Minibinder design against a Mucilaginibacter DNA-binding protein

An exposed isoleucine near the start of a helix was the most distinctive residue of this site on a DNA-binding protein from Mucilaginibacter. Beside it lay a phenylalanine, and nearby ran a loop carrying an aspartate. Structures and binding outcomes throughout were computed, and none was measured.

Target sequence, possibly one domain of the protein: MTPALKAYIDSWLNEAGQDLLSAQRLREIEPMILDNACFHCQQAIEKYLKAFPIYHGLDIERTHNIIFLLSECANFDPVFATIDPLNINAYAVQGCYPDSNLLPEVEEAKAYYQLALQVRFLVTERVVFA

Starting binder, 94 residues: DDDDDDDDEDNVELLQLMQAQKPRMQALLENLDDSEEGSEEAVEAFIEGFKEEVEELNEERRKKGKKKISEASIEAAAKLLRLALKLLIERRQQ

This is the structural model for those sequences.
């Protein structure tokens, strides 16, 4: 793997990690900002699922379609077919439409955060720089 | 742009339909023939049923003036369901 490719993959993983940190902090602050926390969970998941095919030599897909991203990841490891993405795509448009009706409860936001941690674990366990 | 909004809406409804498949997956596993041929037939029949439900969803979307869910998205969804089901069958037969 070239240093340039490693740096590119690292940039996606680092940005996904920043989204997860943002989601964590938005769930811990008073009052909690749960819609923005879920948005950042969606962003983290998208970025992790984009990094994995790039690690395997594919070009990046310019899509927000989690189903498509999971399908691409599943080509390299079928464990990605076992991920339950919940309704995460609904948060991809957070803030674009003020009446989107995306007002998550605490338990819903926790579920999306746990999903993002699951995706992080699966991707980072498999993306190895030796 | 408007394409981003349409893509996100397509994803939401398709994801919800995929998740609605869970009772059908459980019923398949409970009634599964242990032969390799029987399980492959059951999986493909399941996928055909899912695609029929996507056709119904696309018909309802057309009545609302929405674009069709793309064939690429449908095939990606079908692939994920097929792989998940095959993994569950393998685990059950262990």
């Amino acid at each position: 793997m070239t240093p340039a490719l490693k740096a590119y993959i690292d940039s996606w993983l680092n940005e996904a990690g920043q989204d997860l940190l943002s989601a964590q902090r938005l769930r811990e602050i008073e009052p909690m900002i749960l819609d923005n926390a879920c948005f950042h969970c969606q962003q983290a998941i998208e970025k992790y699922l984009k990094a994995f095919p790039i690690y395997h030599g594919l070009d990046i897909e310019r899509t927000h379609n989690i189903i498509f991203l999971l399908s691409e990841c599943a080509n390299f490891d079928p464990v990605f077919a076992t991920i339950d993405p919940l309704n995460i795509n609904a948060y991809a448009v957070q803030g674009c439409y003020p009446d989107s009706n995306l007002l998550p409860e605490v338990e819903e936001a926790k579920a999306y955060y746990q999903l993002a941690l699951q995706v992080r674990f699966l991707v980072t366990e498999r993306v190895v720089f030796a | 742009d408007d394409d981003d909004d349409d893509d996100d809406e397509d994803n939401v409804e398709l994801l919800q339909l995929m998740q609605a498949q869970k009772p059908r997956m459980q019923a398949l596993l409970e009634n599964l023939d242990d032969s390799e041929e029987g399980s492959e037939e059951a999986v493909e029949a399941f996928i055909e049923g899912f695609k029929e439900e996507v056709e119904e969803l696309n018909e309802e979307r057309r009545k609302k003036g929405k674009k069709k869910i793309s064939e690429a998205s449908i095939e990606a969804a079908a692939k994920l369901l097929r792989l998940a089901l095959k993994l569950l069958i393998e685990r059950r037969q262990q």

The binder met the target with helices 1 and 3, both reaching that isoleucine, I67. Each candidate carried changes to the binder and was compared with the incumbent, the best design so far.

The first candidate was N11M, in helix 1, where the asparagine hydrogen-bonded to the target's N65 and lay against N65 and N89. It was predicted to bind about as well as the starting design, which stayed. Methionine kept the packing without the hydrogen bond, and the binder's L15 picked up the target's I66. That bond was apparently dispensable, or offset by nonpolar contact.

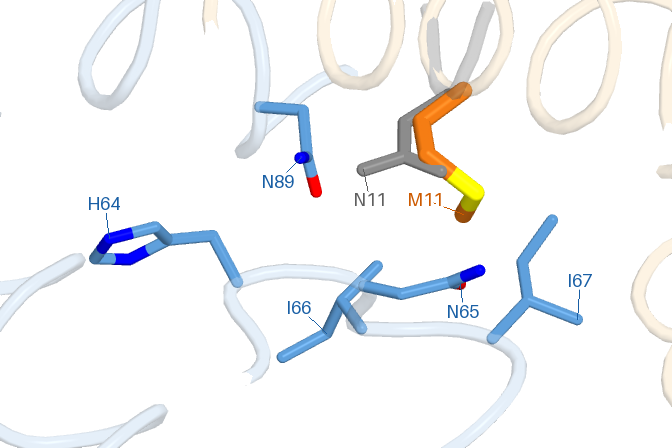
N11M beside target N65 and N89, with the old side chain gray, the new one orange and the target's residues blue. The close-ups each come from a single predicted structure, whose polar contacts are dashed; the discussion ignores those that don't recur across predictions.

Q19R replaced a helix 1 glutamine that hydrogen-bonded to the target's D84 and L86 backbone and rested on L86. Binding was predicted to be better, and this became the incumbent. Arginine formed a salt bridge with D84 while still lying against L86. Its positive tip and long aliphatic stem probably suited an acid next to a leucine.

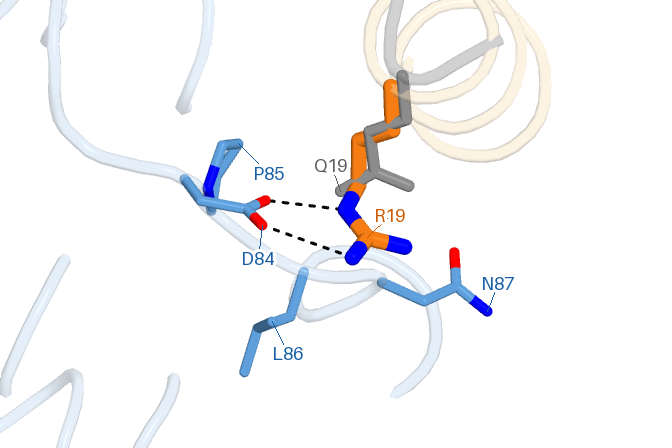
Q19R with target D84, P85, L86 and N87.

Next came D3A + L14F + S73Y + L80N. D3 had no lasting contact, L14 touched the target's I67, and S73 hydrogen-bonded to its N65. L80, in helix 3, sat among target I67, L70, S71 and A81. The candidate was predicted to bind far worse, and could not be placed reliably on the target. A polar amide in that largely nonpolar patch was a plausible cause, as was crowding by the new rings.

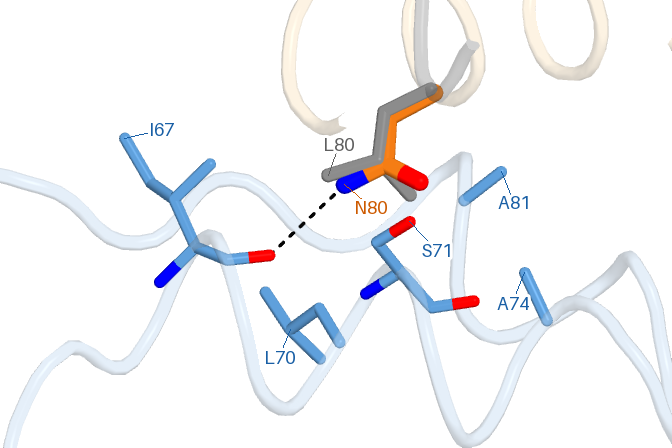
L80N among target I67, L70, S71, A74 and A81.

D3Q + R19Y + S73W + K79Y again altered D3 and S73, along with the arginine paired with target D84 and a helix 3 lysine that hydrogen-bonded to target S71 and N75. The prediction was for much worse binding. Y19 lay on the target's L86 and A90, W73 touched N65, and Y79 kept the bond to N75. The salt bridge and the hydrogen bonds to S71 and N65 were gone, and aromatic packing seemingly could not compensate.

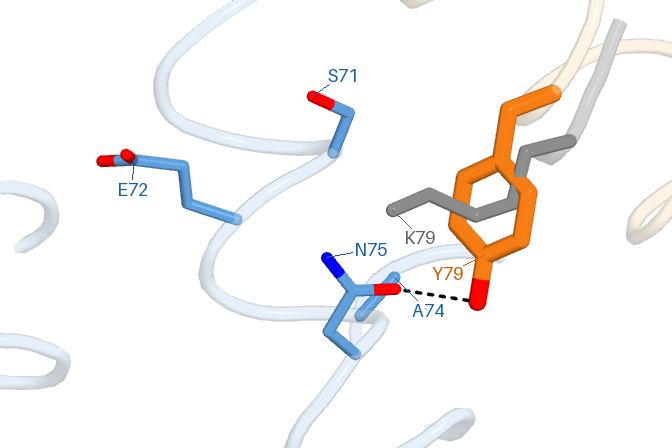
K79Y near target S71, E72, A74 and N75.

In N11D + V12A + L83I + A84K, the old N11 bonded to target N65, V12 touched N89 and A90, L83 rested on A81, and A84 only grazed it. Predicted binding was essentially unchanged, so the incumbent stood. D11 kept the hydrogen bond and A12 drew back, while I83 reached target P78 and A81, and K84 also met A81. This added packing may have balanced losses that included the binder's K22 salt bridge to target D84.

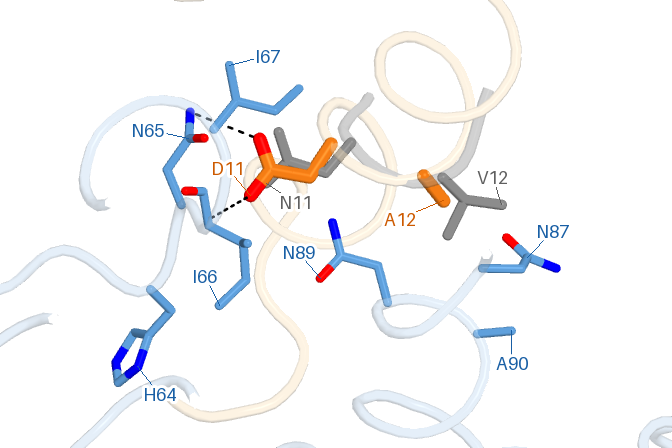
N11D and V12A near target N65, N87, N89 and A90.

D7N + M18Y + A76Q + L80I involved D7, which brushed target T63, M18 on I67, A76 on F68, and L80 in its nonpolar patch. This candidate was predicted to bind far worse, with no trustworthy bound arrangement. Larger side chains at 18 and 76 may have held the helices off the target, or branched isoleucine may have fitted poorly at 80. The effects could not be separated.

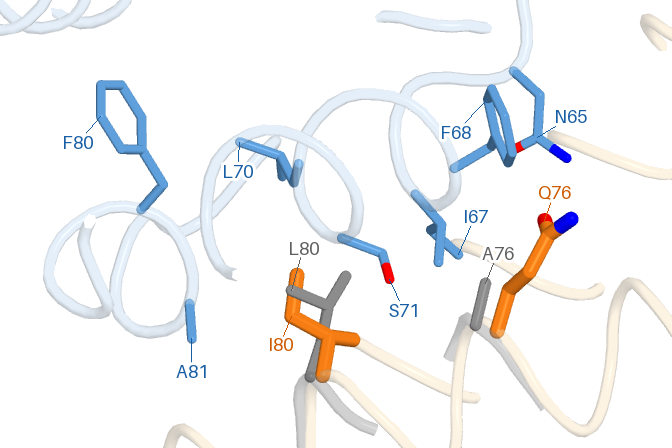
L80I and A76Q with target I67, F68, L70, S71 and A81.

K79L, alone, exchanged the lysine that bonded to target S71 and N75. It was predicted to bind neither better nor worse and was not kept. Leucine hardly reached either residue, while the binder's L83 gained target A74 and its A72 left F68. The lysine's hydrogen bonds probably contributed little overall, as is common where water competes for them.

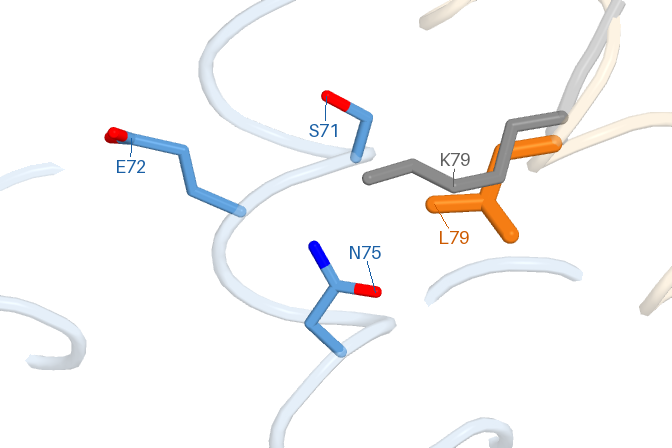
K79L beside target S71, E72 and N75.

D4Q + L87A changed an aspartate that skimmed target H64 and a helix 3 leucine resting on target P78. Worse binding was predicted. Q4 made no steady contact and A87 merely brushed T82, while the binder's V12 and L15 lost target A90 and N89, respectively. Uncovering the proline seemed the likelier cause, since D4 had contributed so little contact.

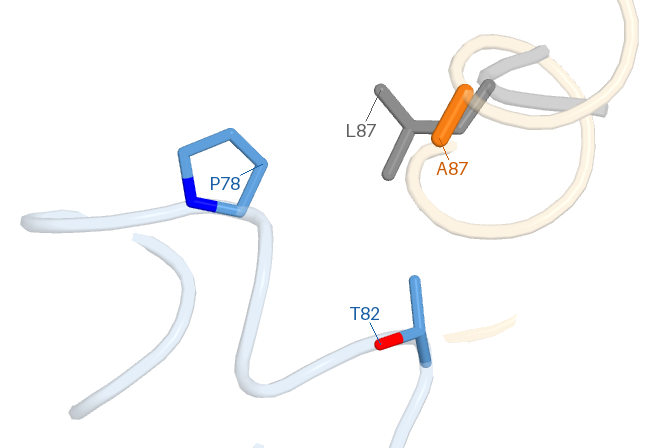
L87A with target P78 and T82.

The next candidate, D7S + M18W + R19F + S73I, replaced the residues at target T63, I67, D84 and N65, respectively. It was predicted to bind much worse. W18 covered I67 and P85 and F19 lay on L86, but the salt bridge vanished, I73 scarcely met N65, and the binder's L14 came off I67. Both the lost charge and displacement by the bulky tryptophan may have contributed.

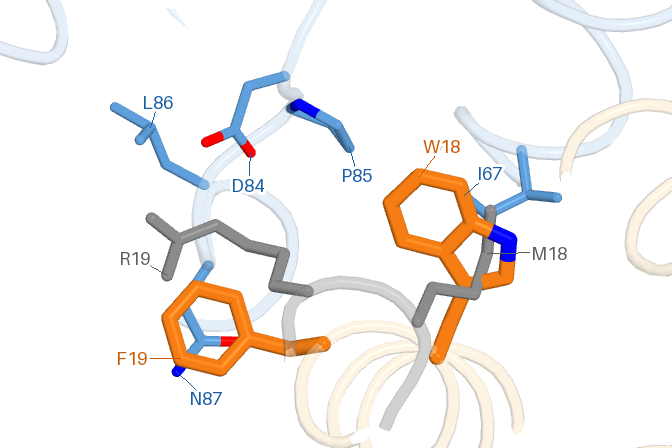
R19F and M18W with target I67, D84, P85, L86 and N87.

L15A + M18E + A76E + L83R altered L15, which spanned target I67, P85 and N89, together with the residues on I67, F68 and A81. Binding was predicted to be far worse, and no dependable complex emerged. Shortening a central leucine while placing charges against nonpolar surface probably undermined both helices' contacts, though no single change could be blamed.

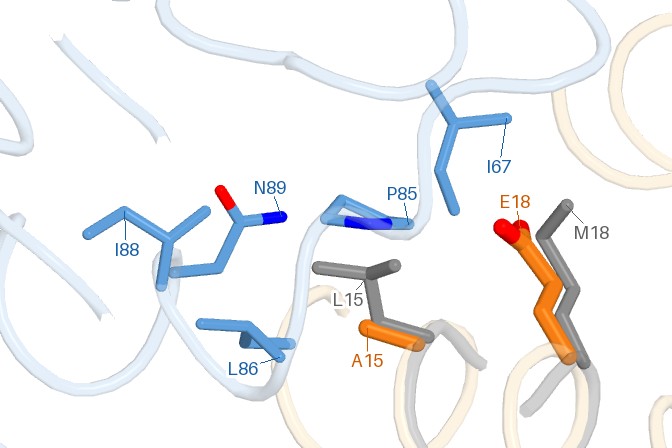
L15A and M18E, laid onto the earlier design's pose, with target I67, P85, L86 and N89.

L83G removed the helix 3 side chain lying on target A81. The result was predicted to bind far worse. Glycine barely reached A81 and the binder's K79 lost its bond to target S71, although L87 gained T82. As isoleucine had been tolerated here alongside other changes, the position appeared to need nonpolar bulk, and glycine may also have weakened the helix.

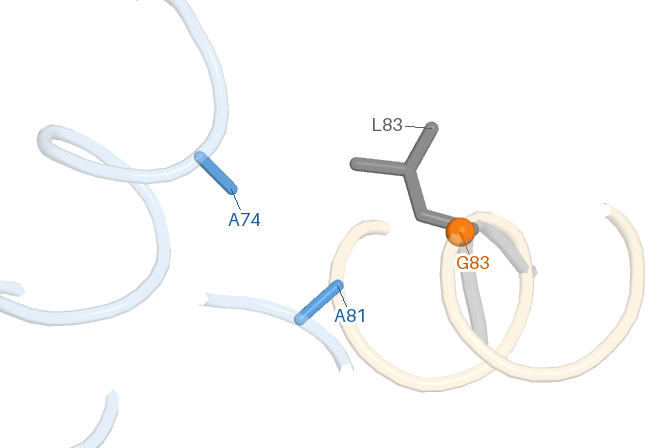
L83G near target A74 and A81.

D3S + D7I changed the binder's acidic N-terminal stretch, where D3 was free of the target and D7 just touched T63. No real difference in binding was predicted, and the incumbent remained. S3 stayed clear, I7 reached the target's F68, and the binder's K22 lost its salt bridge. The gain and loss may have cancelled, or both been minor.

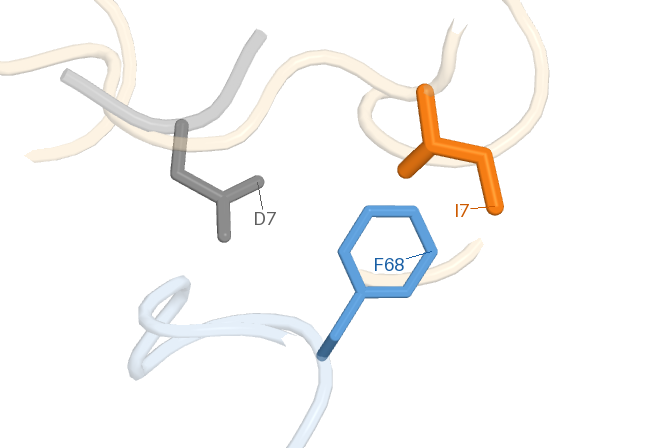
D7I beside target F68, with the old binder laid onto the new pose.

D7E + N11F + K22M + L80K took in D7 near target T63, N11 at N65 and N89, K22 near D84, and L80 on the patch around L70. Far worse binding was predicted, and the binder's placement was uncertain. Burying a lysine at 80 was the most likely problem, given the cost of stripping water from a charge, but the other changes were not isolated.

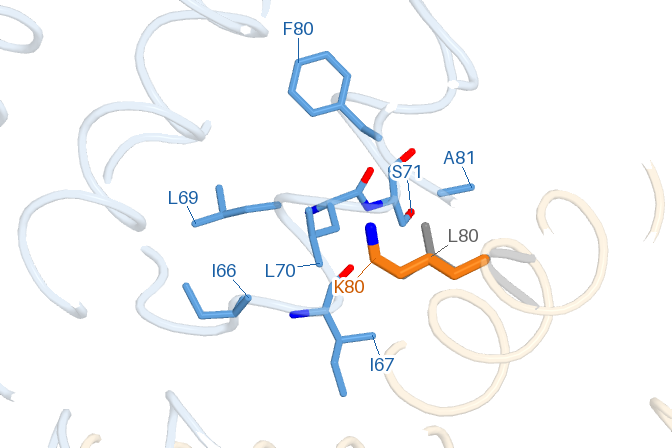
L80K, laid onto the earlier design's pose, among target I67, L70, S71, F80 and A81.

L14A shortened a helix 1 leucine that leaned on target I67. On its own, it was predicted to bind worse. Alanine hardly touched I67, and new contacts from the binder's N11 to target N89 and from M18 to P85 did not make up for it. Covering the isoleucine seemed to require a longer side chain.

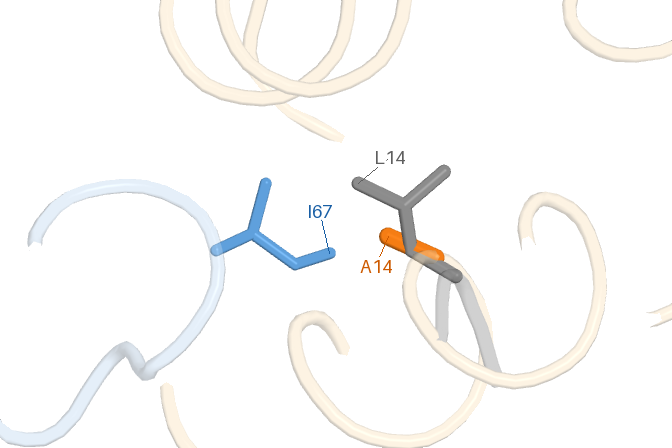
L14A facing target I67.

D4K + D7H replaced aspartates in glancing contact with target H64 and T63. The candidate was predicted to bind much as the incumbent did and was set aside. Neither new residue held a contact. The binder's N11 gained a backbone hydrogen bond with target N89, while A72 and A76 left F68. Charge near the N-terminus seemed to matter little.

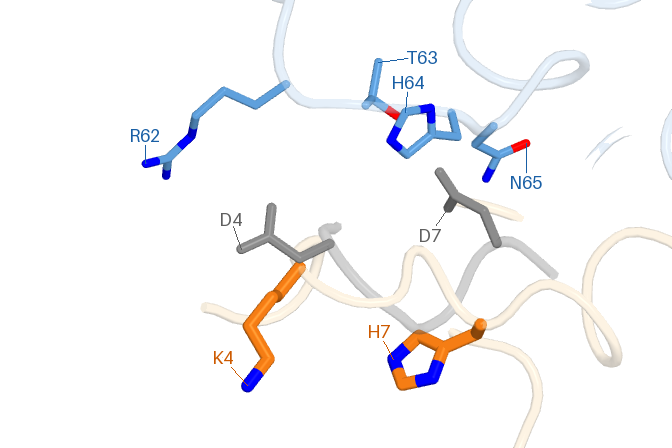
D7H and D4K near target R62, T63, H64 and N65.

D3S + L14I paired a change at the noncontacting D3 with another at the leucine on target I67. It was predicted to bind worse. I14 only grazed I67, and the binder's A76 shifted from target F68 to I67. Because D3S had been tolerated earlier, L14I was the probable cause. Isoleucine branches close to the backbone and apparently lacked leucine's reach.

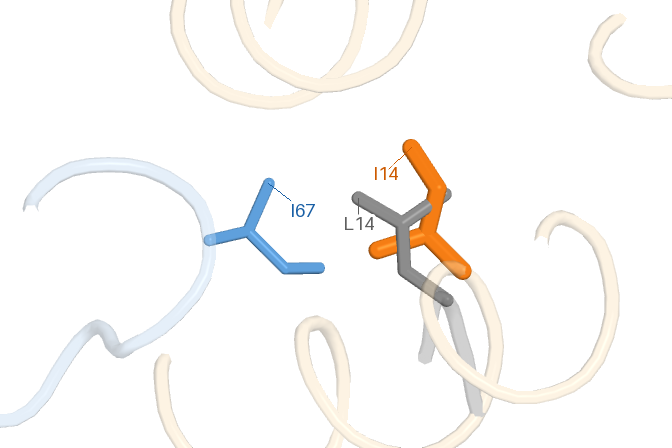
L14I facing target I67.

D8A + S73L changed a helix 1 aspartate touching target V93 and the helix 3 serine bonded to N65. This candidate was predicted to bind better and became the incumbent. A8 had no steady contact, but L73 settled on I67 and F68. The binder's R19 also gained a hydrogen bond to the target's L86 backbone, and A84 closed on A81. Leucine's fit was the likely benefit, although D8A may have helped. Tyrosine, tryptophan and isoleucine at 73 had appeared only in much poorer combinations, so hydrophobicity alone was no guarantee.

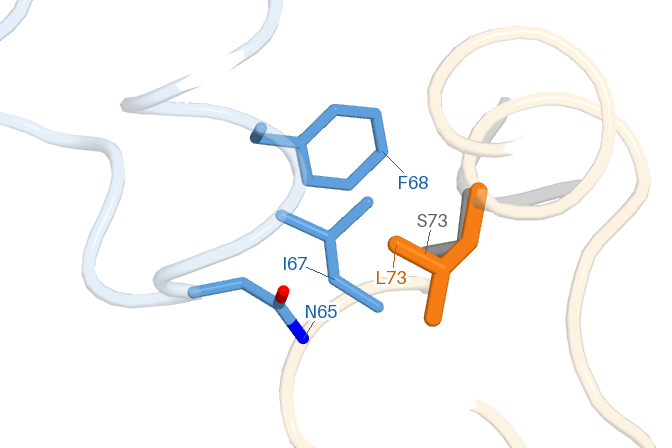
S73L with target N65, I67 and F68.

V12A + Q16A + K63A + K79N involved V12 on target N87, N89 and A90, Q16 on N87, the noncontacting K63 in helix 2, and K79 at target S71 and N75. Better binding was predicted, making this the incumbent. N79 kept the hydrogen bonds to S71 and N75, while the new alanines touched little or nothing. A shorter polar side chain may be cheaper to fix in place, and alanine favors helices, but the contacts did not explain the gain.

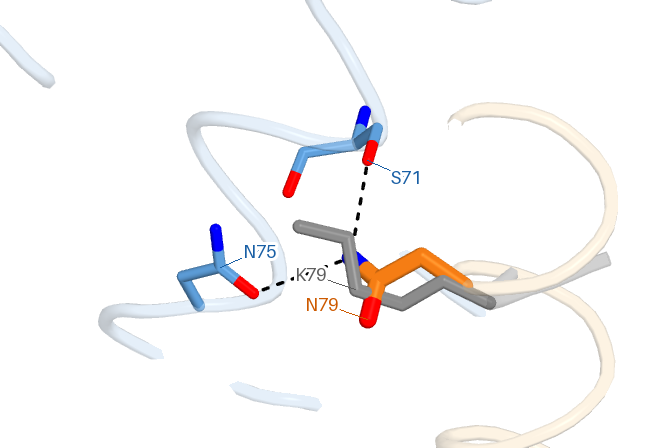
K79N with target S71 and N75.

That candidate was the best overall, carrying D8A + V12A + Q16A + Q19R + K63A + S73L + K79N. It was predicted to bind far better than the starting design, with a confidently modelled interface.

Final binder: DDDDDDDAEDNAELLALMRAQKPRMQALLENLDDSEEGSEEAVEAFIEGFKEEVEELNEERRAKGKKKISEALIEAAANLLRLALKLLIERRQQ

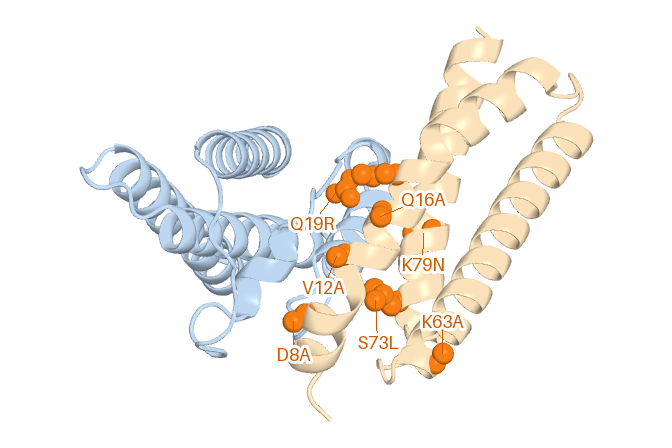
The final complex, with the target pale blue, the binder pale orange and side chains that differ from the start as orange spheres.

The predictions favored nonpolar cover around the target's I67 and F68, supplied by the binder's L14, L15, L73, A72 and A76, and continued by L80 over target L70 and A81 and by L83 near A74. Single changes supported leucine at 14, nonpolar bulk at 83, and arginine at 19 against target D84 and L86. The case for leucine at 15, 73, 80 and 87 rested on combined changes, and L87 was not among the final design's main contacts.

At the edges, asparagines at binder positions 11 and 79 suited the target's N65, N89, S71 and N75, though both positions tolerated a nonpolar replacement, and the N-terminal aspartates were largely permissive. The predictions argued against shrinking the interface leucines or replacing L14 with isoleucine. Less directly, they disfavored large aromatics at 18, 19 and 73, and polar or charged side chains over the target's nonpolar patch.